A nanobody against a Brevundimonas VapC toxin

The target was a VapC family toxin from a Brevundimonas type II toxin-antitoxin system: MVNAYLDASVLYSVLIADTHSERVGAWLVDGPTVTFSLWTLTETSSALSHAQRTGRITAGERRGAEIEMDRLLDPTRPDAVIGPEDFLEARRLLERHTTLRAPDALHLAIAEREGWALATLDRGLAAAAEQQGVTLALP

The starting binder was a nanobody: QVQLVESGGGLVQAGGSLRLSCAASGFRGIGYTMAWYRQAPGKEREWVAAIHSLGGYAKYADSVKGRFTISRDNAKNTVYLQMNSLKPEDTAVYYCYVKRRGEYWGQGTQVTVSA

Here is the predicted structure of the unmutated complex.
Amino acid sequence: MVNAYLDASVLYSVLIADTHSERVGAWLVDGPTVTFSLWTLTETSSALSHAQRTGRITAGERRGAEIEMDRLLDPTRPDAVIGPEDFLEARRLLERHTTLRAPDALHLAIAEREGWALATLDRGLAAAAEQQGVTLALP
Amino acid sequence: QVQLVESGGGLVQAGGSLRLSCAASGFRGIGYTMAWYRQAPGKEREWVAAIHSLGGYAKYADSVKGRFTISRDNAKNTVYLQMNSLKPEDTAVYYCYVKRRGEYWGQGTQVTVSA
Repeated sequence: MVNAYLDASVLYSVLIADTHSERVGAWLVDGPTVTFSLWTLTETSSALSHAQRTGRITAGERRGAEIEMDRLLDPTRPDAVIGPEDFLEARRLLERHTTLRAPDALHLAIAEREGWALATLDRGLAAAAEQQGVTLALP
Repeated sequence: QVQLVESGGGLVQAGGSLRLSCAASGFRGIGYTMAWYRQAPGKEREWVAAIHSLGGYAKYADSVKGRFTISRDNAKNTVYLQMNSLKPEDTAVYYCYVKRRGEYWGQGTQVTVSA
């Protein structure tokens, strides 16, 4: 059984229908054990804000997605507790992978520390993960 | 602690329908797979259908496609199995299954389909 850490790109596609949603849904049903951190939830809320601001979703759709996210991924019981060393490692990853964004570096640091596979739709994060020897979960 | 409460089993004539329910409790907000398995007398337990709480995508065994429908009510943490066009070959104990960090099984509910 693979422990698959979710980044925001995957969780967003679960909550808001987009071109990746069927692929992500099929993958989830095939039975990976999914894991998350509070950063997964925080960055997903940021993505929902962006979608709302740009008119891709309504305020009602945004509110529904937030409720469903909390129902599905209990924010009081994350699988990873983030600590200062995760931020320090994220900085090291950003030095090594100059195209990596700070939110993605934190996801990668968490997955690396936990020894989890990383589930992401972001190609830049996926490439950095492979260079770090972190297994990619999402096909 | 996860508890799975199954209901809806019974005796039905071939061509009939039944709806199974499985209510899960003890979960809080973690994505998990819910599934139905069945075990006929003298056979190994076999997978029937699955659905994930994240996204609601459903997958079926070939033997039940087009006849069975799995669905989920996330607000109630309940999974359903609508079984239509039942055949004697569908006679089995049906088990609710949840995968979340570990595997959890219900007690099973008997479905008997008479000719």

The site comprised helical stretches of the target around Val14, Val29 and Leu72, with adjoining loops. From the binder's CDR2, His52, Leu54 and Tyr57 lay against this largely nonpolar surface, while in CDR1 the backbone of Ile30 and Gly31 hydrogen-bonded to that of target Leu72. Salt bridges joined binder Arg28, Lys59 and Arg101 to target Asp74, Asp30 and Asp79, respectively.

All structures were modeled rather than measured, so every effect on binding is a prediction. Numbering is sequential along each chain, not by an antibody scheme. Each design mutated the best binder so far, called the reference, and was compared with it.

The first design, p.Gly29Leu with p.Lys59Val, was predicted to destabilize the complex greatly. No reliable binding geometry emerged. Valine could not have kept the lysine's salt bridge to target Asp30, and leucine may have strained CDR1, but the two effects were not separated.

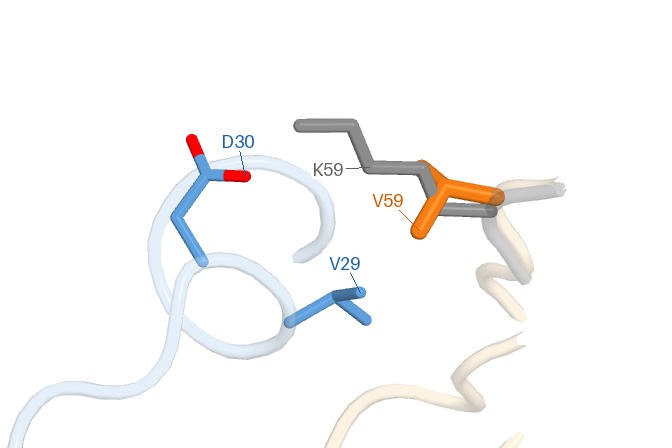
The p.Lys59Val mutation near target Val29 and Asp30, overlaid on the earlier pose, with the old side chain gray, the new orange and target residues blue. The close-ups each come from a single predicted structure, whose polar contacts are dashed; the text goes by what most predictions agree on, which may be fewer bonds.

Combining p.Thr33Val and p.Tyr57Asp was computed to be highly unfavorable, leaving the pose uncertain. Binder Thr33 had only grazed the site, whereas Tyr57 had covered target Gly25, Ala26 and Val29. A short, charged aspartate was probably a poor replacement for that ring.

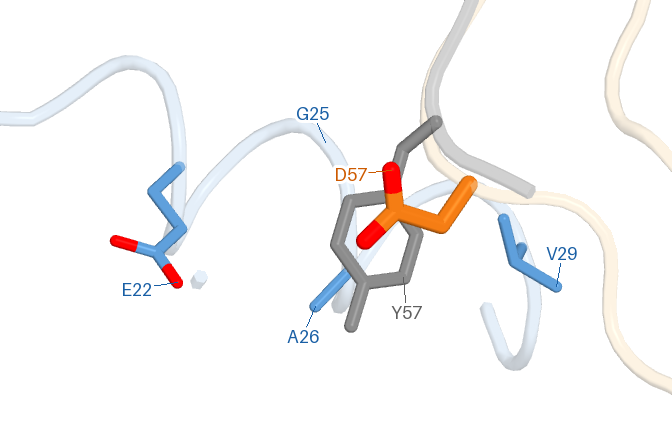
The p.Tyr57Asp mutation with target Glu22, Gly25, Ala26 and Val29.

With p.Ala50Ser and p.His52Leu, the prediction was a much more stable complex, and this design became the reference. Leucine met target Leu28 and Val29 as histidine had, plausibly suiting these aliphatic partners better, while position 50 stayed marginal. Binder Thr33 gained a hydrogen bond to the target Val29 backbone, and binder Leu54 traded target Leu28 for Leu15 and Glu68. The CDR1 backbone bonds to target Leu72 were lost. Neither mutation could be credited alone.

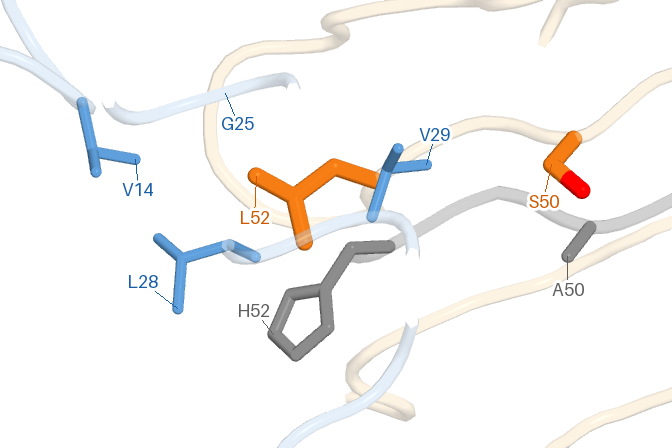
The p.His52Leu and p.Ala50Ser mutations with target Val14, Gly25, Leu28 and Val29.

Introducing p.Arg28Ile and p.Leu52Asn was computed to be very unfavorable, and the binder could not be placed with confidence. Arg28 had by then only brushed target Asp74, so the likelier cause was a polar amide facing target Leu28 and Val29.

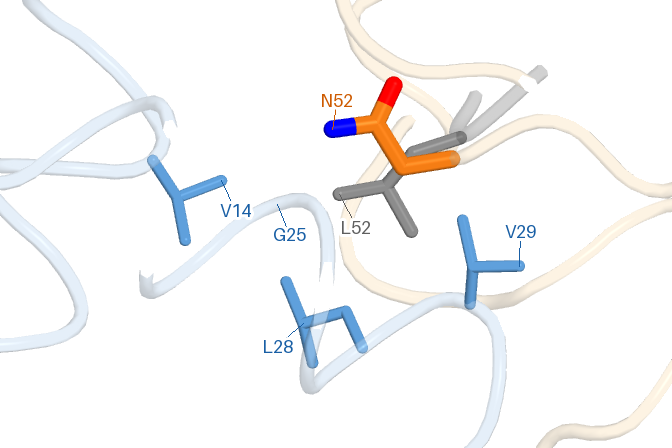
The p.Leu52Asn mutation with target Val14, Gly25, Leu28 and Val29.

The pair p.Ile30Tyr and p.Tyr57Thr was predicted to destabilize the complex severely. No dependable pose remained. Threonine was probably too short to reproduce Tyr57's packing and its hydrogen bond to target Glu22. Binder Ile30 had only skimmed target Arg71 and Leu72, and a ring there may have fitted badly.

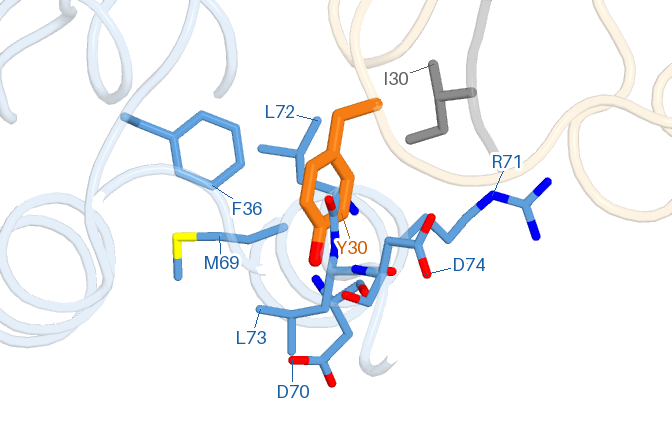
The p.Ile30Tyr mutation, overlaid on the earlier pose, near target Phe36, Arg71 and Leu72.

For p.Ser50Asp with p.Ile51Phe, the computed effect was strongly unfavorable, with no convincing placement. Both original residues had hardly reached target Val29, so lost contacts explained little. The added charge or bulk may have disturbed CDR2 itself.

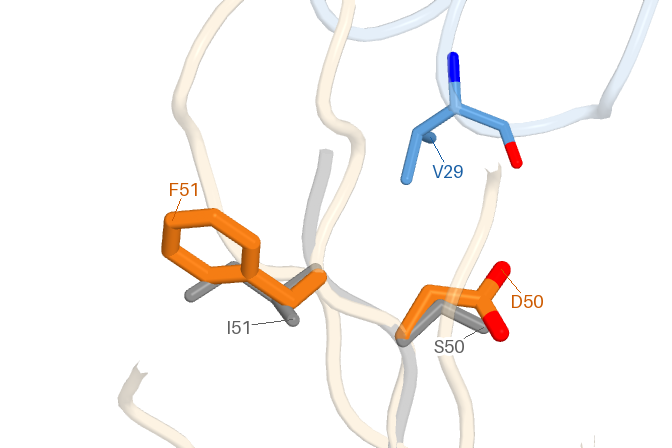
The p.Ser50Asp and p.Ile51Phe mutations, overlaid on the earlier pose, near target Val29.

On its own, p.Gly31Ile was predicted to stabilize the complex and was carried forward. The glycine had made no consistent contact, whereas isoleucine rested against target Val34. The gain probably came from burying nonpolar surface that CDR1 had left unused.

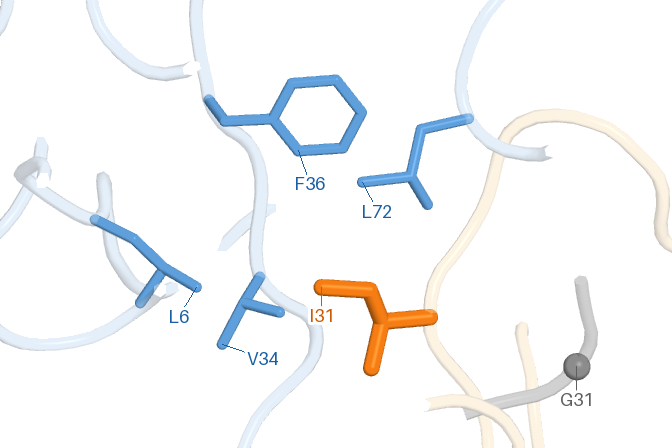
The p.Gly31Ile mutation with target Leu6, Val34, Phe36 and Leu72, the old binder overlaid on the new pose.

Together, p.Gly29Tyr and p.Gly55Asn were computed to be markedly unfavorable. The binder's glycines had hydrogen-bonded through their backbones, Gly29 to target Arg71 and Gly55 to target Glu68. Tyrosine made only glancing contact, asparagine bonded to the target Val14 backbone instead, and the salt bridge from binder framework Arg72 to target Glu68 disappeared. The new contacts apparently did not repay these losses.

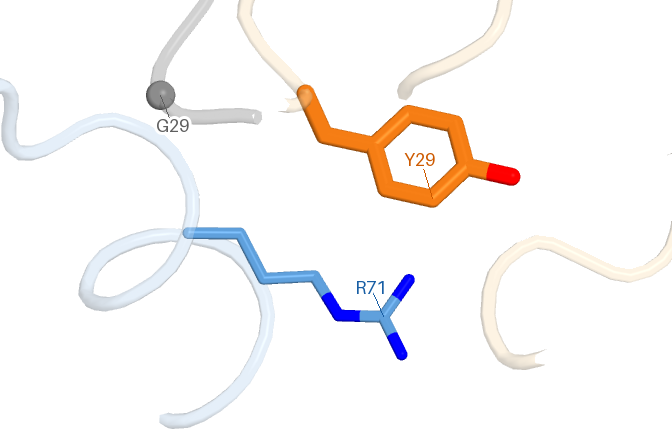
The p.Gly29Tyr mutation beside target Arg71, the old binder overlaid on the new pose.

A design with p.Gly29Asp and p.Ile31Thr was predicted to destabilize the complex. Aspartate exchanged the backbone bond to target Arg71 for a salt bridge with target Arg77, while the smaller, more polar threonine scarcely reached target Val34. An exposed ion pair, competing with water, may have been worth less than the lost packing and hydrogen bond.

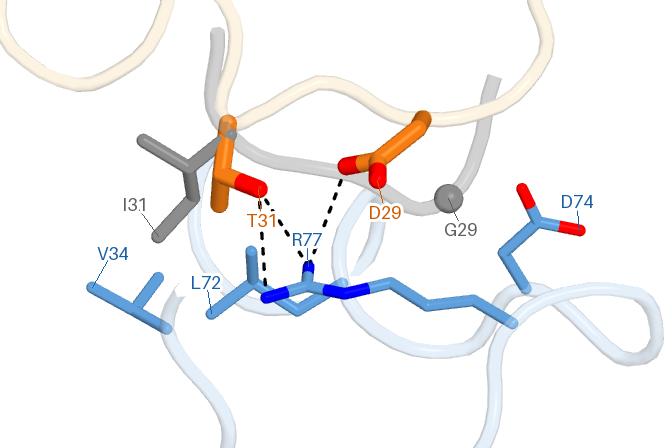
The p.Gly29Asp and p.Ile31Thr mutations with target Val34, Leu72, Asp74 and Arg77, the old binder overlaid on the new pose.

Pairing p.Arg28Asp with p.Thr33Phe was computed to be very unfavorable and left the binding mode unresolved. Binder Arg28 and Thr33 had hydrogen-bonded to the target backbone at Leu73 and Val29, respectively. Phenylalanine lacked the hydroxyl for such a bond, and aspartate may have been repelled by target Asp74.

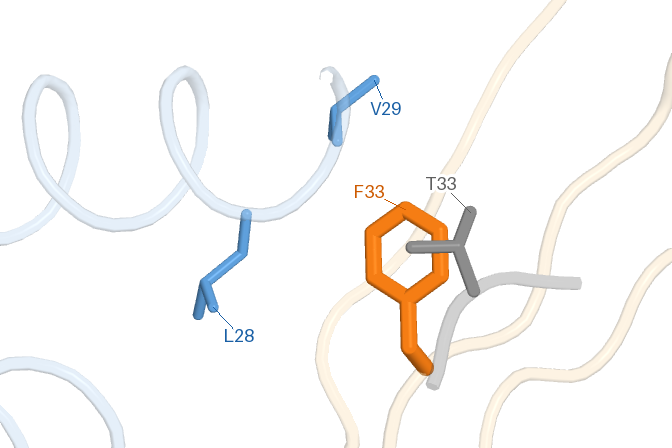
The p.Thr33Phe mutation with target Leu28 and Val29.

A large destabilization was predicted for p.Ser50His with p.Gly55Leu, and no trustworthy pose was found. Binder Ser50 had been peripheral, but Gly55 had bonded to target Glu68 through its backbone. Glycine permits turns that other residues resist, so leucine may have distorted the loop, although histidine could also have contributed.

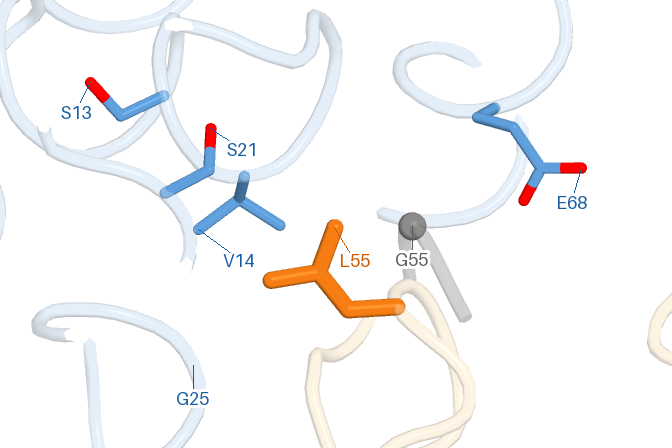
The p.Gly55Leu mutation near target Val14, Ser21 and Glu68.

The combination of p.Ile30Gly and p.Leu54Ile was computed to be favorable and became the reference. Ile54 kept the leucine's target partners, Val14, Leu15, Glu68 and Leu72. Gly30 replaced a nearly idle side chain and bonded to the target Leu72 backbone, while binder Gly29 lost its bond to target Arg71. Binder Ile31 now also reached target Leu72, and binder Lys99 bonded to the target Gly31 backbone. CDR1 may have seated more closely, though neither mutation was tested alone.

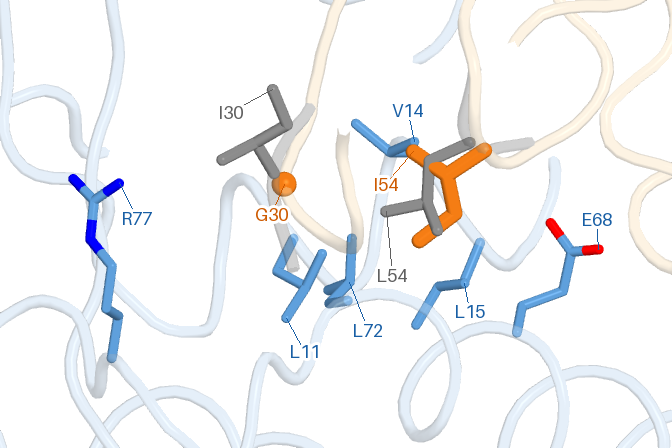
The p.Leu54Ile and p.Ile30Gly mutations with target Val14, Leu15, Glu68, Leu72 and Arg77.

Restoring two starting residues through p.Ile31Gly and p.Leu52His was predicted to destabilize the complex substantially. Glycine gave up packing against target Val34, Phe36 and Leu72. Histidine still met target Leu28 and Val29, but binder Ile54 lost touch with target Leu15 and Glu68. This was consistent with the earlier value of aliphatic residues at these positions.

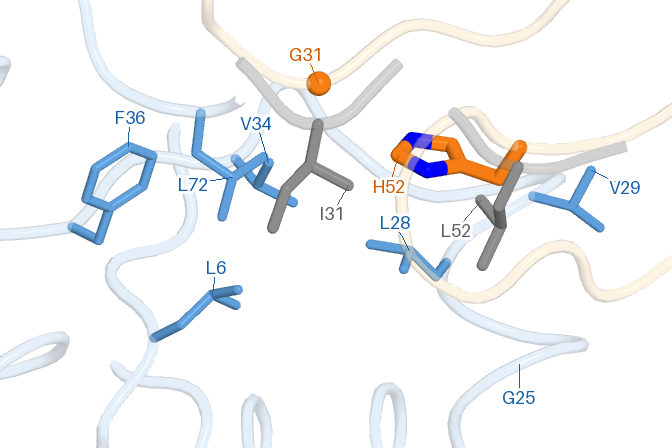
The p.Ile31Gly and p.Leu52His mutations with target Leu28, Val29, Val34, Phe36 and Leu72.

The single mutation p.Arg28Lys was computed to be about neutral, and the reference was retained. Arginine had leaned on target Pro75, whereas lysine just grazed target Asp74. With the charge conserved, that packing seemed dispensable.

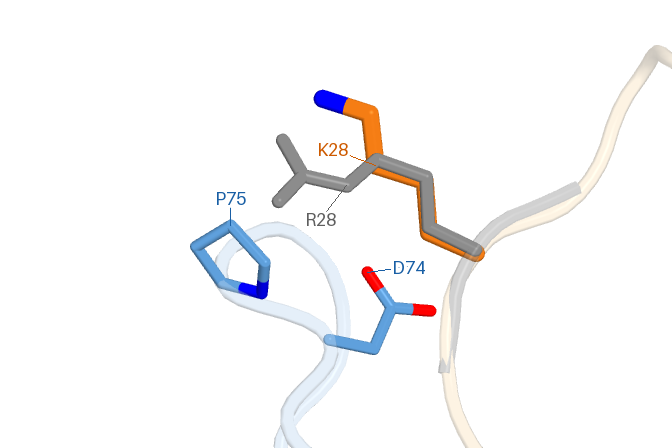
The p.Arg28Lys mutation with target Asp74 and Pro75.

Little change in stability was predicted for p.Tyr57His, which was not adopted. Histidine lost the hydrogen bond to target Glu22 and the contact with Ala26, yet still covered target Glu22, Gly25 and Val29. A flat ring on this helix appeared to matter more than the hydroxyl.

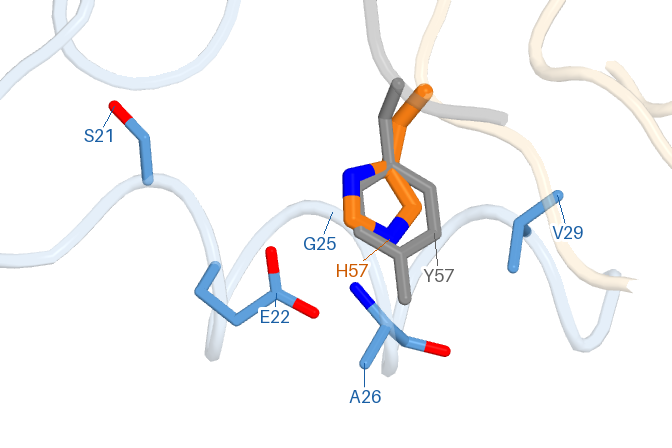
The p.Tyr57His mutation with target Glu22, Gly25, Ala26 and Val29.

Adding p.Gly30Pro and p.Gly56Leu was computed to be unfavorable. Proline, which has no backbone NH, contacted target Phe36 but lost the bond to target Leu72, and binder Ile31 withdrew from both. Leu56, like the glycine before it, only brushed the target near Val14, so the cost probably lay in CDR1.

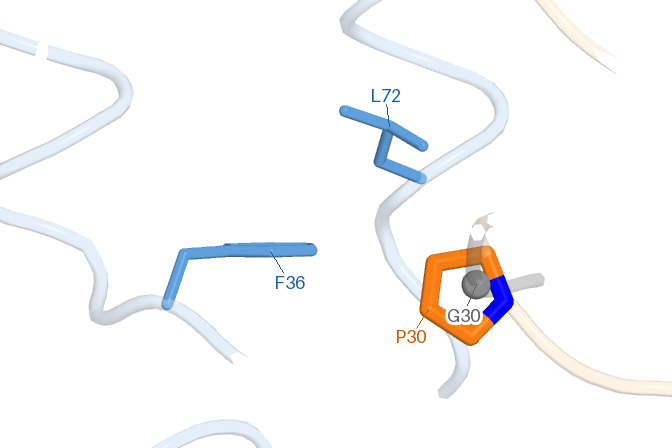
The p.Gly30Pro mutation with target Phe36 and Leu72.

By itself, p.Ile54Tyr was predicted to destabilize the complex sharply. Tyrosine hydrogen-bonded to the target Arg71 backbone but abandoned target Val14 and Leu15. Binder Gly55 and Arg72 both lost their hold on target Glu68. The ring was apparently too large for a recess that accepted leucine or isoleucine.

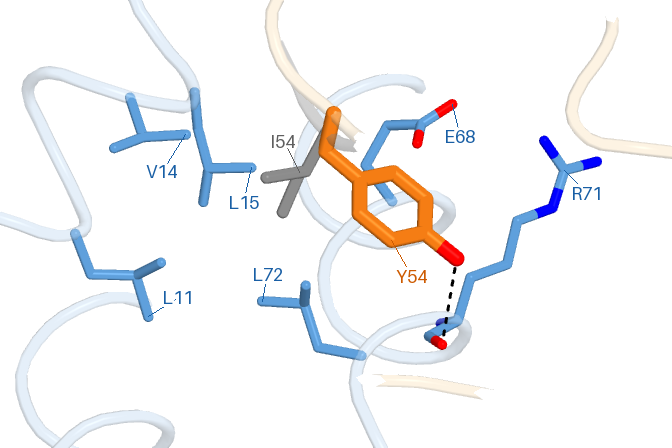
The p.Ile54Tyr mutation with target Val14, Leu15, Glu68, Arg71 and Leu72.

The best design carried p.Ile30Gly, p.Gly31Ile, p.Ala50Ser, p.His52Leu and p.Leu54Ile. Its interface was modeled with confidence, and its predicted binding was far better than that of the starting nanobody.

Its sequence was: QVQLVESGGGLVQAGGSLRLSCAASGFRGGIYTMAWYRQAPGKEREWVASILSIGGYAKYADSVKGRFTISRDNAKNTVYLQMNSLKPEDTAVYYCYVKRRGEYWGQGTQVTVSA

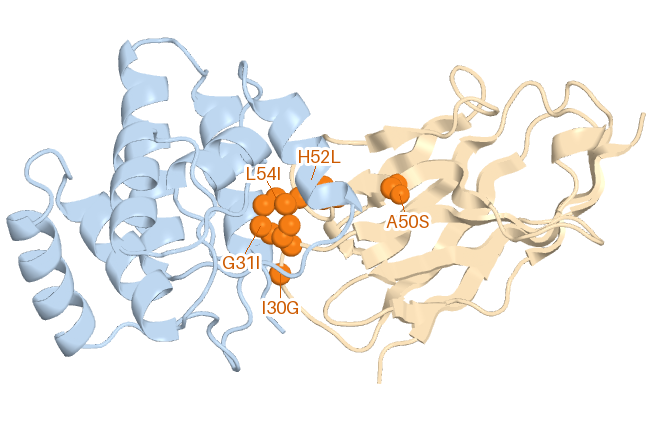
The whole final complex, with the target pale blue, the binder pale orange and side chains differing from the start as orange spheres.

Overall, the predictions favored aliphatic side chains on the target's nonpolar surface: binder Ile31 against Val34, Phe36 and Leu72, binder Leu52 against Leu28 and Val29, and binder Ile54 against Val14, Leu15 and Leu72. They also favored a ring, tyrosine or histidine, at binder position 57, and accepted either arginine or lysine at 28. Around this core, binder Gly30 bonded to target Leu72, Thr33 to target Val29, Gly55 to target Glu68 and Lys99 to target Gly31, while binder Lys59 and Arg72 paired with target Asp30 and Glu68.

The clearest change to avoid was tyrosine at binder position 54. Paired mutations also argued, less conclusively, against polar residues at 31 or 52, short side chains at 57, bulk at 33 or 50, and replacing the glycines at 29, 30 and 55. In the models, new polar contacts did not make up for disturbing the nonpolar core and the backbone bonds around it.